# Fitting a nanobody to a bacterial dihydroorotate dehydrogenase

The surface this nanobody (VHH) covers centres on the target's last helix and the start of the tail beyond it, with the end of an earlier helix and the N-terminus nearby. The target is a protein from Alphaproteobacteria annotated as dihydroorotate dehydrogenase.

Target sequence: MQGVCLIYTCWPNADTAGQAAARVVEEGLCACANILPGMTSVYRWQGEIETGQECVALFKTSIAGAPALRERLLALHPHDEPAILALPVDASASSASFLDWVVAHSAGS

Starting nanobody: EVQLVESGGGLVQTGDSLRLSCAASGSTDGIALMAWFRQAPGKQRELVARVFSTGMINYADFAKVRFTISRDTAKQTVYLQMSSLRPEDTAVYYCAVSKGFRLYWGQGTQVTVSS

Co-folded model of the target and the binder:
């Protein structure tokens, strides 16, 4: 069975993340997404440590379908250089039936 | 629970057509998609085509031109019309149905394409 990954992304707010998630799920590019509002970013900007308020969205998709999902999320994202990171899923430590479900609902090769 | 029965496989020659059928029975309310996968000897199982309950259809690249998926909602049956078959299409073809965040599989039907 094809591999699964989580696509970790950051969005300005839950509404923006939710709109993108609904589109990519409807388009069959990923199986589902989890939207976690209330994320605090901490980063260095021009010599200073700054904080910001954002939202995390985790997309569950196949490794084969992840490039197509990434391109679509880039097109939907309001920022030019959004954080989009692929996290591989350990199949042997995961629910096999759920991984099968994710693959069936994800973009193919 | 959903039960799936595939049929229509067999031995055919290059250039022939086959129509695979998969009938779903049992608790068929709430099916989100029906799909065909295939697994050739020594290869990973791969998606061939899927149809969502909304009617949206997707094909793998190798299937786009030669294969057609369709669904008969009254019979809860999904079909795969395969045309211009080639030896590389030789595989076990599996029906799959998604319901309740779970994927149900048929037992598979063998398709063998000789030169």
């Amino acid at each position: 069975m094809q591999g699964v990954c989580l696509i970790y992304t950051c969005w300005p707010n839950a509404d923006t993340a939710g709109q993108a998630a609904a589109r990519v799920v409807e388009e069959g590019l990923c199986a589902c997404a989890n939207i976690l509002p209330g994320m605090t970013s901490v980063y260095r900007w021009q010599g200073e440590i700054e904080t910001g308020q954002e939202c995390v969205a985790l997309f569950k998709t196949s490794i084969a379908g992840a490039p197509a999902l990434r391109e679509r999320l880039l097109a939907l994202h309001p920022h030019d250089e959004p954080a989009i990171l692929a996290l591989p899923v350990d199949a042997s430590a995961s629910s096999a039936s759920f991984l099968d479900w994710v693959v069936a609902h994800s973009a193919g090769s | 629970e959903v039960q799936l029965v595939e049929s229509g496989g067999g031995l055919v020659q290059t250039g022939d057509s086959l129509r695979l059928s998969c009938a779903a029975s049992g608790s068929t309310d709430g099916i989100a998609l029906m799909a065909w996968f295939r697994q050739a000897p020594g290869k990973q199982r791969e998606l061939v085509a899927r149809v969502f309950s909304t009617g949206m259809i997707n094909y793998a690249d190798f299937a786009k031109v030669r294969f057609t998926i369709s669904r008969d909602t009254a019979k809860q049956t999904v079909y795969l019309q395969m045309s211009s078959l080639r030896p590389e299409d030789t595989a076990v073809y599996y029906c799959a149905v998604s319901k309740g965040f779970r994927l149900y599989w048929g037992q598979g039907t063998q398709v063998t394409v000789s030169s």

Numbering runs sequentially along each chain and follows no antibody scheme. At the start, binder L33 in CDR1 and S98, F101 and L103 in CDR3 meet the last helix, while binder R50 in CDR2 hydrogen-bonds to target backbone. Every structure and outcome here is computed, with nothing measured in a laboratory. Each step alters the working design, the best so far, and is judged against it.

## Step 1: A32L

Binder A32, in CDR1, only grazes target H105. With leucine there, predicted affinity falls sharply. No reliable binding pose emerges, perhaps because the extra bulk disturbs how CDR1 sits beside the histidine.

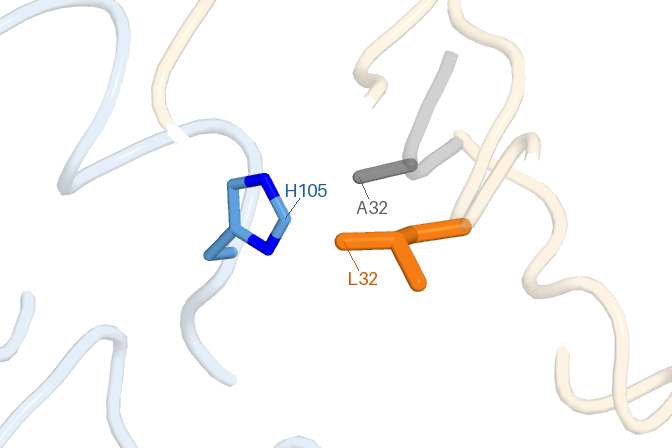
A32L beside target H105, with the old side chain gray, the new one orange and the target blue. Here and below, any dashes link polar atoms that lie close in one sampled model; only those that persist from model to model count as bonds in the text.

## Step 2: L33Y

Binder L33 rests against target A104 and H105. Tyrosine brings a large fall in predicted affinity and leaves the complex uncertain. Its long, rigid ring may fit poorly where leucine lies close to the helix.

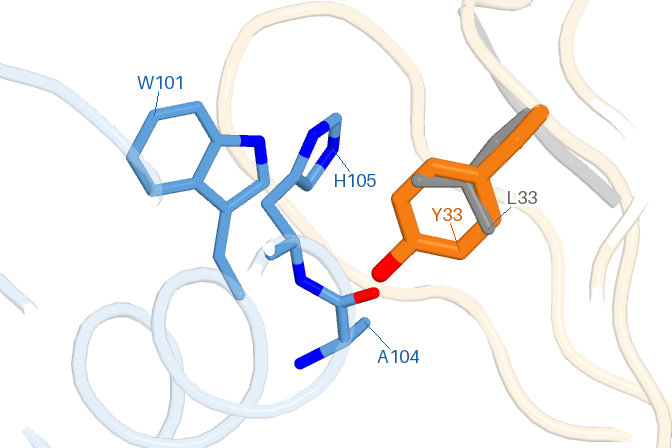
L33Y overlaid on the earlier pose, with target W101, A104 and H105.

## Step 3: L33V + R50F

This pair alters L33, against target A104 and H105, and R50, which bonds to the backbone of target G28, A104 and S106. Predicted affinity falls steeply, and the nanobody has no convincing placement. Valine has less reach and phenylalanine's ring cannot donate hydrogen bonds, so either could be responsible.

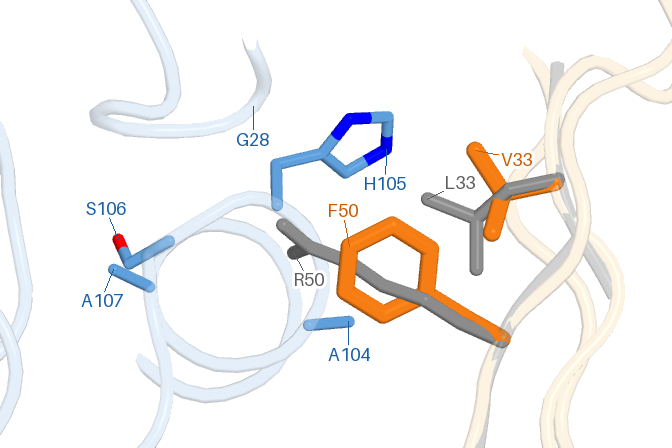
L33V + R50F overlaid on the earlier pose, near target G28, A104, H105 and S106.

## Step 4: F52M

In CDR2, binder F52 brushes target G28 and H105. Predicted affinity rises with methionine, and F52M enters the working design.

M52 touches the same residues just as lightly, but the framework gains contacts. Binder F37 meets target D100, binder R45 forms a salt bridge with that aspartate, and the backbone of binder L47 bonds to target Q2. A flexible side chain may let the whole nanobody settle differently.

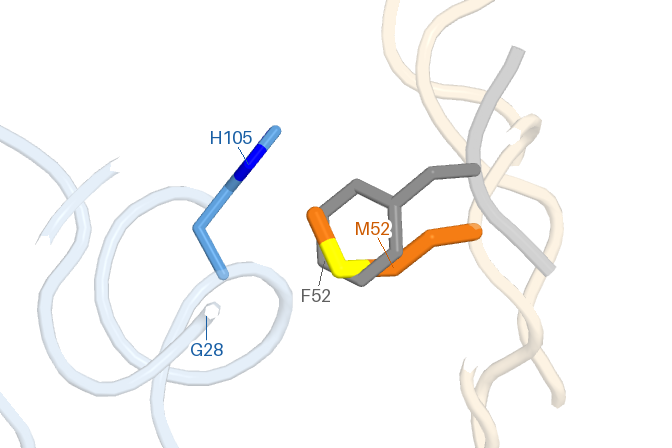
F52M beside target G28 and H105.

## Step 5: D29F

Binder D29, in CDR1, has no lasting contact with the target. Phenylalanine leaves predicted affinity essentially level and is not kept. It finds no partner either, which probably explains the indifference, although binder R50 loses its bond to target G28.

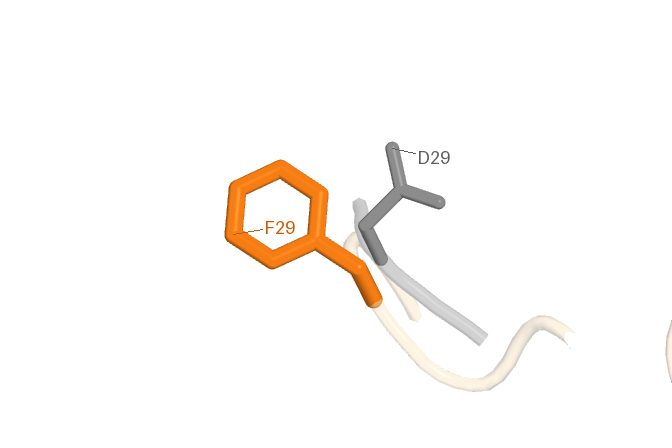
D29F, with no target residue close enough to draw.

## Step 6: S98R

Binder S98 hydrogen-bonds to target W101 and H105 and nestles against the latter. When it becomes arginine, predicted affinity falls a long way. There is no dependable pose, and a site that suits a short hydroxyl side chain plausibly cannot take a long, charged one.

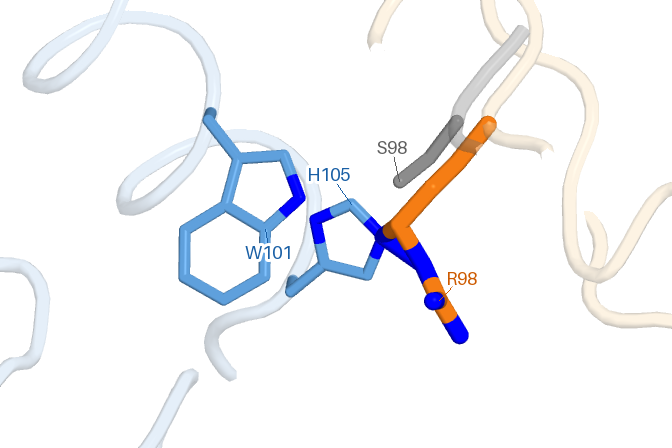
S98R beside target W101 and H105.

## Step 7: M52F + G100N

Binder M52 skims target G28 and H105, while binder G100, in CDR3, bonds through its backbone to target W101. The two replacements cause a steep fall in predicted affinity, with no trustworthy pose. Restoring phenylalanine undoes step 4, and asparagine may disfavor a loop shape that glycine allows, but its share is not isolated.

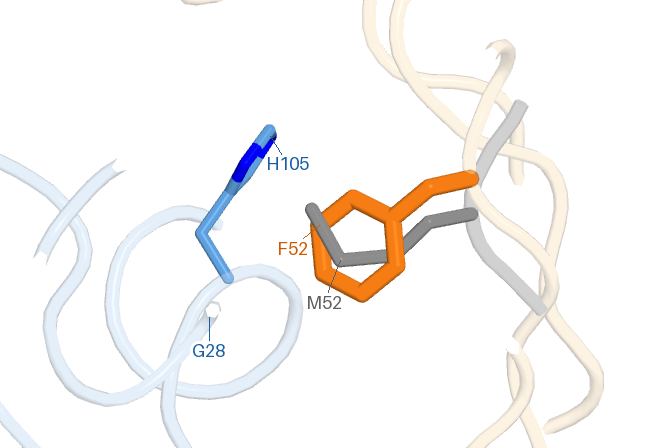
M52F beside target G28 and H105.

## Step 8: L103Y

In the working design, binder L103 lies against target D100 and W101. Predicted affinity falls heavily with tyrosine. The binding arrangement becomes uncertain, suggesting that the ring cannot reproduce leucine's fit on the helix.

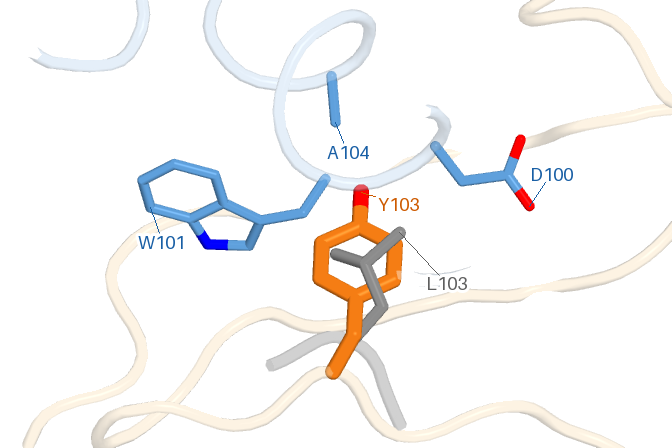
L103Y overlaid on the earlier pose, with target D100, W101 and A104.

## Step 9: S98R + F101L

Binder S98 bonds to target W101 and H105, and binder F101 leans on that same tryptophan. Replacing both, the nanobody suffers a large fall in predicted affinity and cannot be placed reliably. S98R does this alone, so the step says little about F101L.

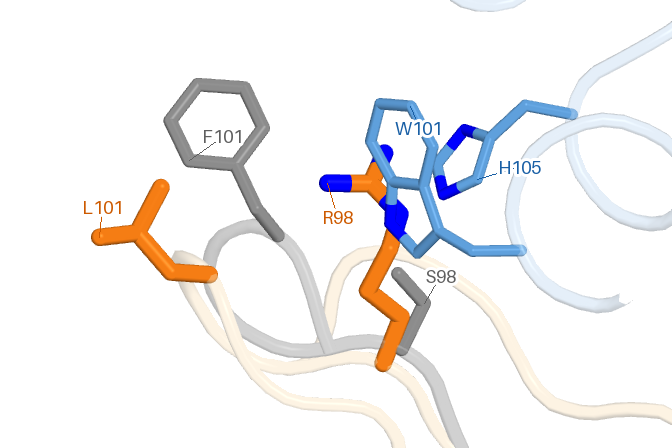
S98R + F101L overlaid on the earlier pose, with target W101 and H105.

## Step 10: R102V

Binder R102, in CDR3, makes glancing contact with target W101. Predicted affinity holds about steady with valine, and the working design keeps arginine. Valine's contact is equally faint, so this side chain probably contributes little. Elsewhere, binder N58 gains a bond to the backbone of target G108, while binder R50 and K64 lose theirs to target G28 and S109, respectively.

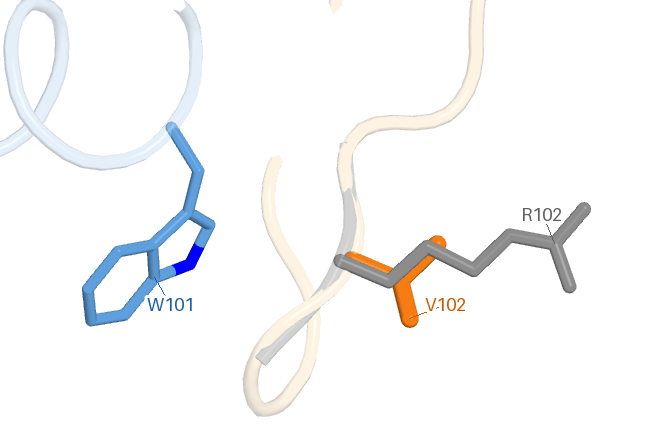
R102V beside target W101.

## Step 11: L103W

Tryptophan now replaces the binder leucine that covers target D100 and W101. The fall in predicted affinity is large, and no credible pose results. As with tyrosine, a broad aromatic group seems a poor match for this space.

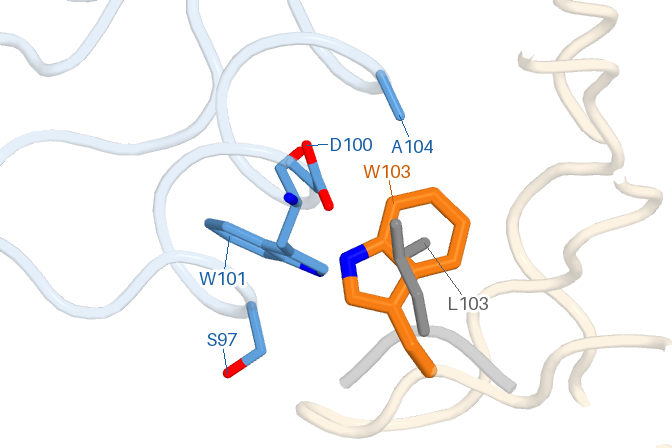
L103W overlaid on the earlier pose, with target S97, D100, W101 and A104.

## Step 12: R50N + G100F

Binder R50 bonds to the backbone of target G28, A104 and S106, and the backbone of binder G100 bonds to target W101. Predicted affinity falls far below that of the working design.

N50 retains only the bond to target A104, presumably for lack of reach, and F100 has no stable contact. The framework shifts too: binder Q44 and D61 meet target M1 and S109, while binder F37 leaves target D100 and binder K64 loses its bond to the backbone of target S109. Either replacement could drive the loss.

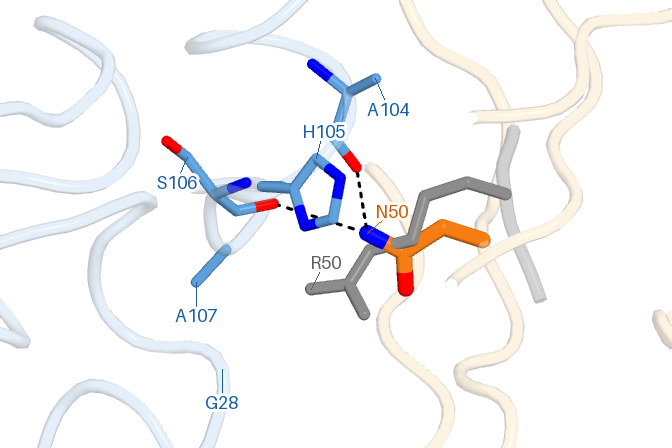
R50N among target G28, A104, H105, S106 and A107.

## Step 13: S98H

Histidine replaces the binder serine that bonds to target W101 and H105. Predicted affinity falls sharply, with no well-defined complex. Histidine and arginine can both form hydrogen bonds, so size is the likelier problem for both.

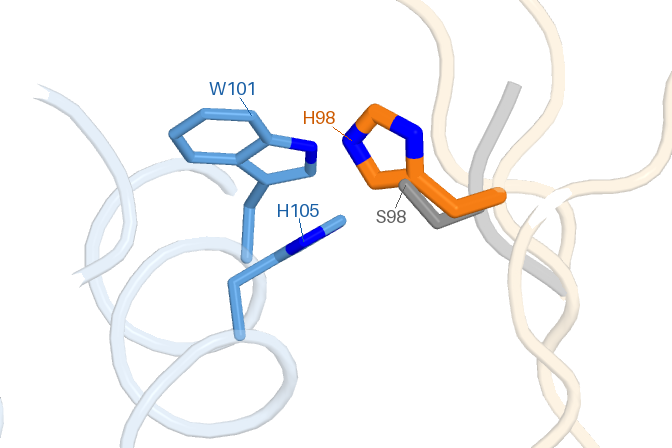
S98H overlaid on the earlier pose, with target W101 and H105.

## Step 14: L103V

This replacement shortens binder L103, which contacts target D100 and W101. It produces a large fall in predicted affinity.

Valine still touches both residues, but the three framework contacts gained in step 4 disappear. Instead, binder F37 meets target V103, binder Q44 meets target M1, and binder R50 bonds to the backbone of target H105. Leucine's length may help set the angle at which the nanobody sits.

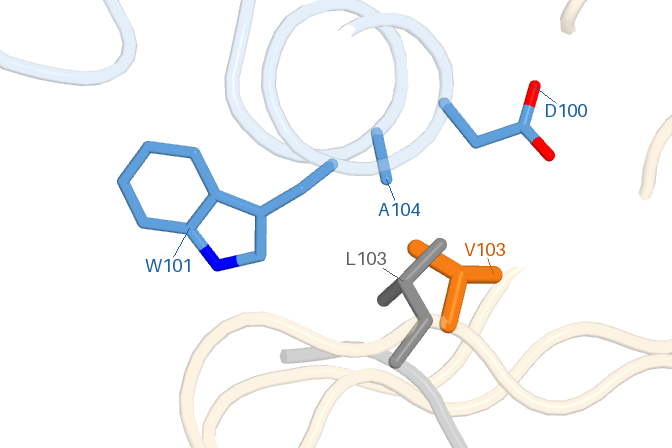
L103V beside target D100, W101 and A104.

## Step 15: A32L + R50K

Binder A32 is at the fringe of target H105, and binder R50 links the backbone of target G28, A104 and S106. With both replaced, predicted affinity falls steeply.

L32 now presses on the histidine, so leucine can be accommodated in this pairing. K50 bonds to target A104 and S106 but misses G28, and binder F37 and M56 lose target D100 and E27. Lysine may imitate arginine's forked tip imperfectly, but A32L is harmful alone and could explain the result.

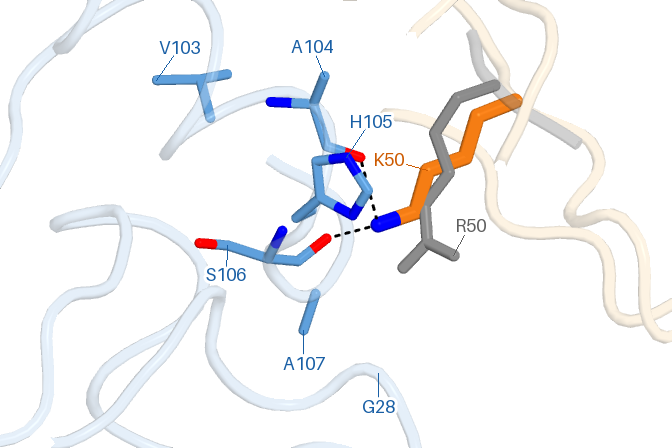
R50K near target G28, A104, H105 and S106.

## Step 16: M56L + N58I

In CDR2, binder M56 rests on target E27 and binder N58 on target A107. Predicted affinity rises, and both replacements join the working design.

L56 only brushes target E27 and G28, whereas I58 lies along target A107 and G108. Binder M52 closes onto target H105, although binder R50 gives up its bond to target G28. Isoleucine's nonpolar surface may suit the small residues of the tail, but neither replacement can be credited separately.

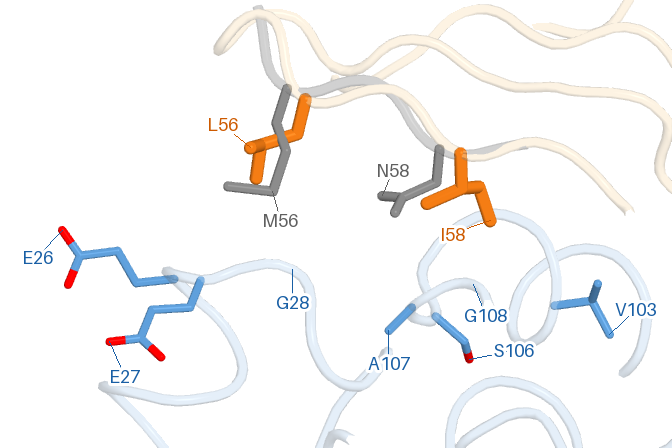
M56L + N58I near target E27, G28, A107 and G108.

## Step 17: R50Y

Binder R50 now sits against target A104 and bonds to the backbone there and at target S106. Tyrosine makes predicted affinity fall greatly, leaving no reliable pose. One hydroxyl on a stiff ring probably cannot stand in for arginine's spread of hydrogen-bond donors.

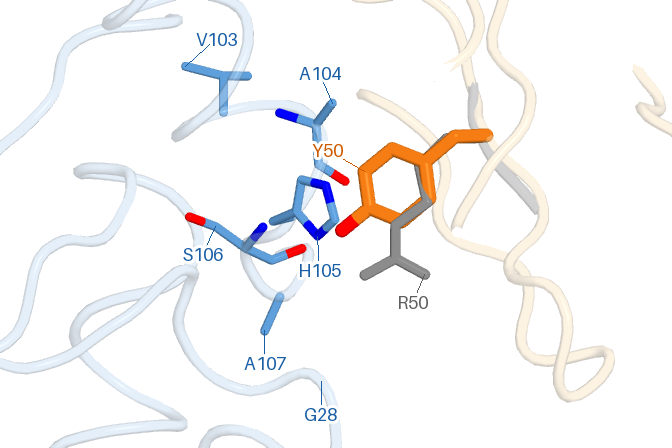
R50Y overlaid on the earlier pose, near target G28, A104, H105 and S106.

## Step 18: R50E + I58L

Binder R50 holds the backbone of target A104 and S106, and binder I58 covers target A107 and G108. Predicted affinity falls severely, and the placement is unresolved. Glutamate is the likelier cause, since a negative charge ill suits the carbonyl oxygens at a helix's end, though I58L is not tested alone.

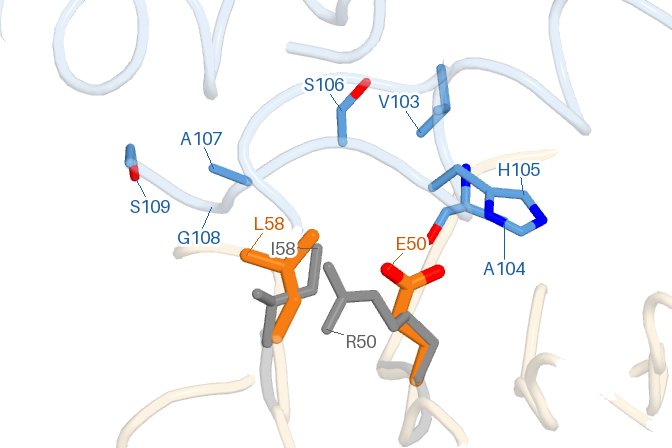
R50E + I58L overlaid on the earlier pose, along target V103 to S109.

## Step 19: D29S

Binder D29 still lacks a steady partner on the target. With serine, predicted affinity is about unchanged, and aspartate stays. Serine makes no lasting contact either, consistent with a position outside the interface.

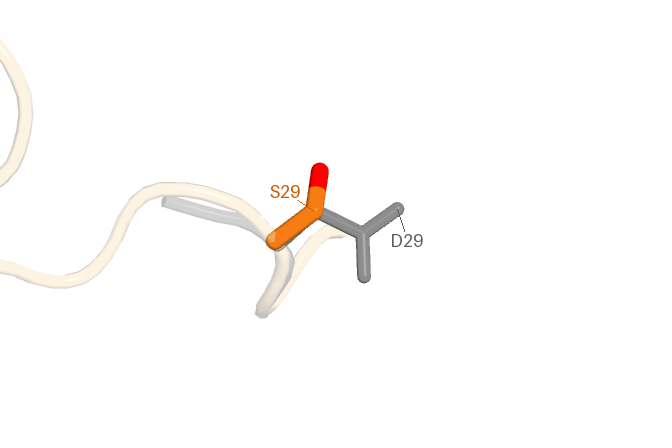
D29S, with no target residue near enough to show.

## The resulting design: F52M + M56L + N58I

The best design overall carries three CDR2 replacements. Its predicted affinity is far above that of the start, and its interface is modelled with confidence.

Final sequence: EVQLVESGGGLVQTGDSLRLSCAASGSTDGIALMAWFRQAPGKQRELVARVMSTGLIIYADFAKVRFTISRDTAKQTVYLQMSSLRPEDTAVYYCAVSKGFRLYWGQGTQVTVSS

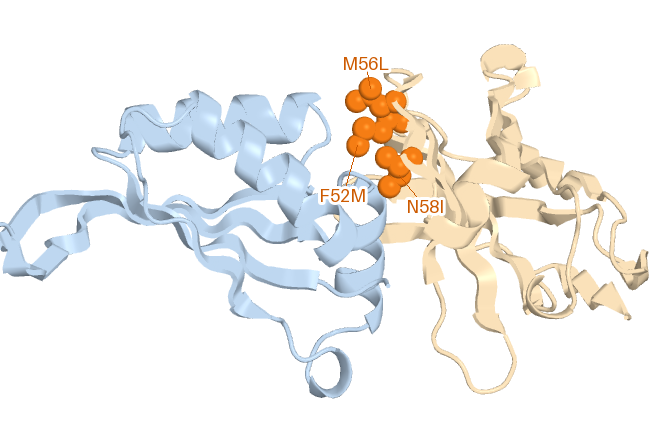
The whole final complex, with the target pale blue, the binder pale orange and the side chains from F52M, M56L and N58I as orange spheres.

## What this target wants from a binder

The predictions favor a close fit around target D100, W101, A104 and H105. On the binder, that means a small hydrogen-bonding serine at 98 and a leucine at 103, where both rings and the shorter valine fare badly. They also favor keeping binder L33, G100 and F101, although the last two are only ever changed alongside another residue. At binder position 50, arginine appears best suited to the backbone at the helix's end.

Nearby in CDR2, the favored side chains are nonpolar and non-aromatic: methionine at 52, with leucine at 56 and isoleucine at 58 as a pair. The framework also carries the modelled interface, with binder F37, R45 and W105 on target D100, binder E46 and L47 on target Q2, and binder D61 and K64 on target S109.

Binder positions 29 and 102 tolerate the replacements tried without benefit. The predictions argue against added bulk at binder positions 32, 33 and 98, and against aromatic rings at 50 and 103.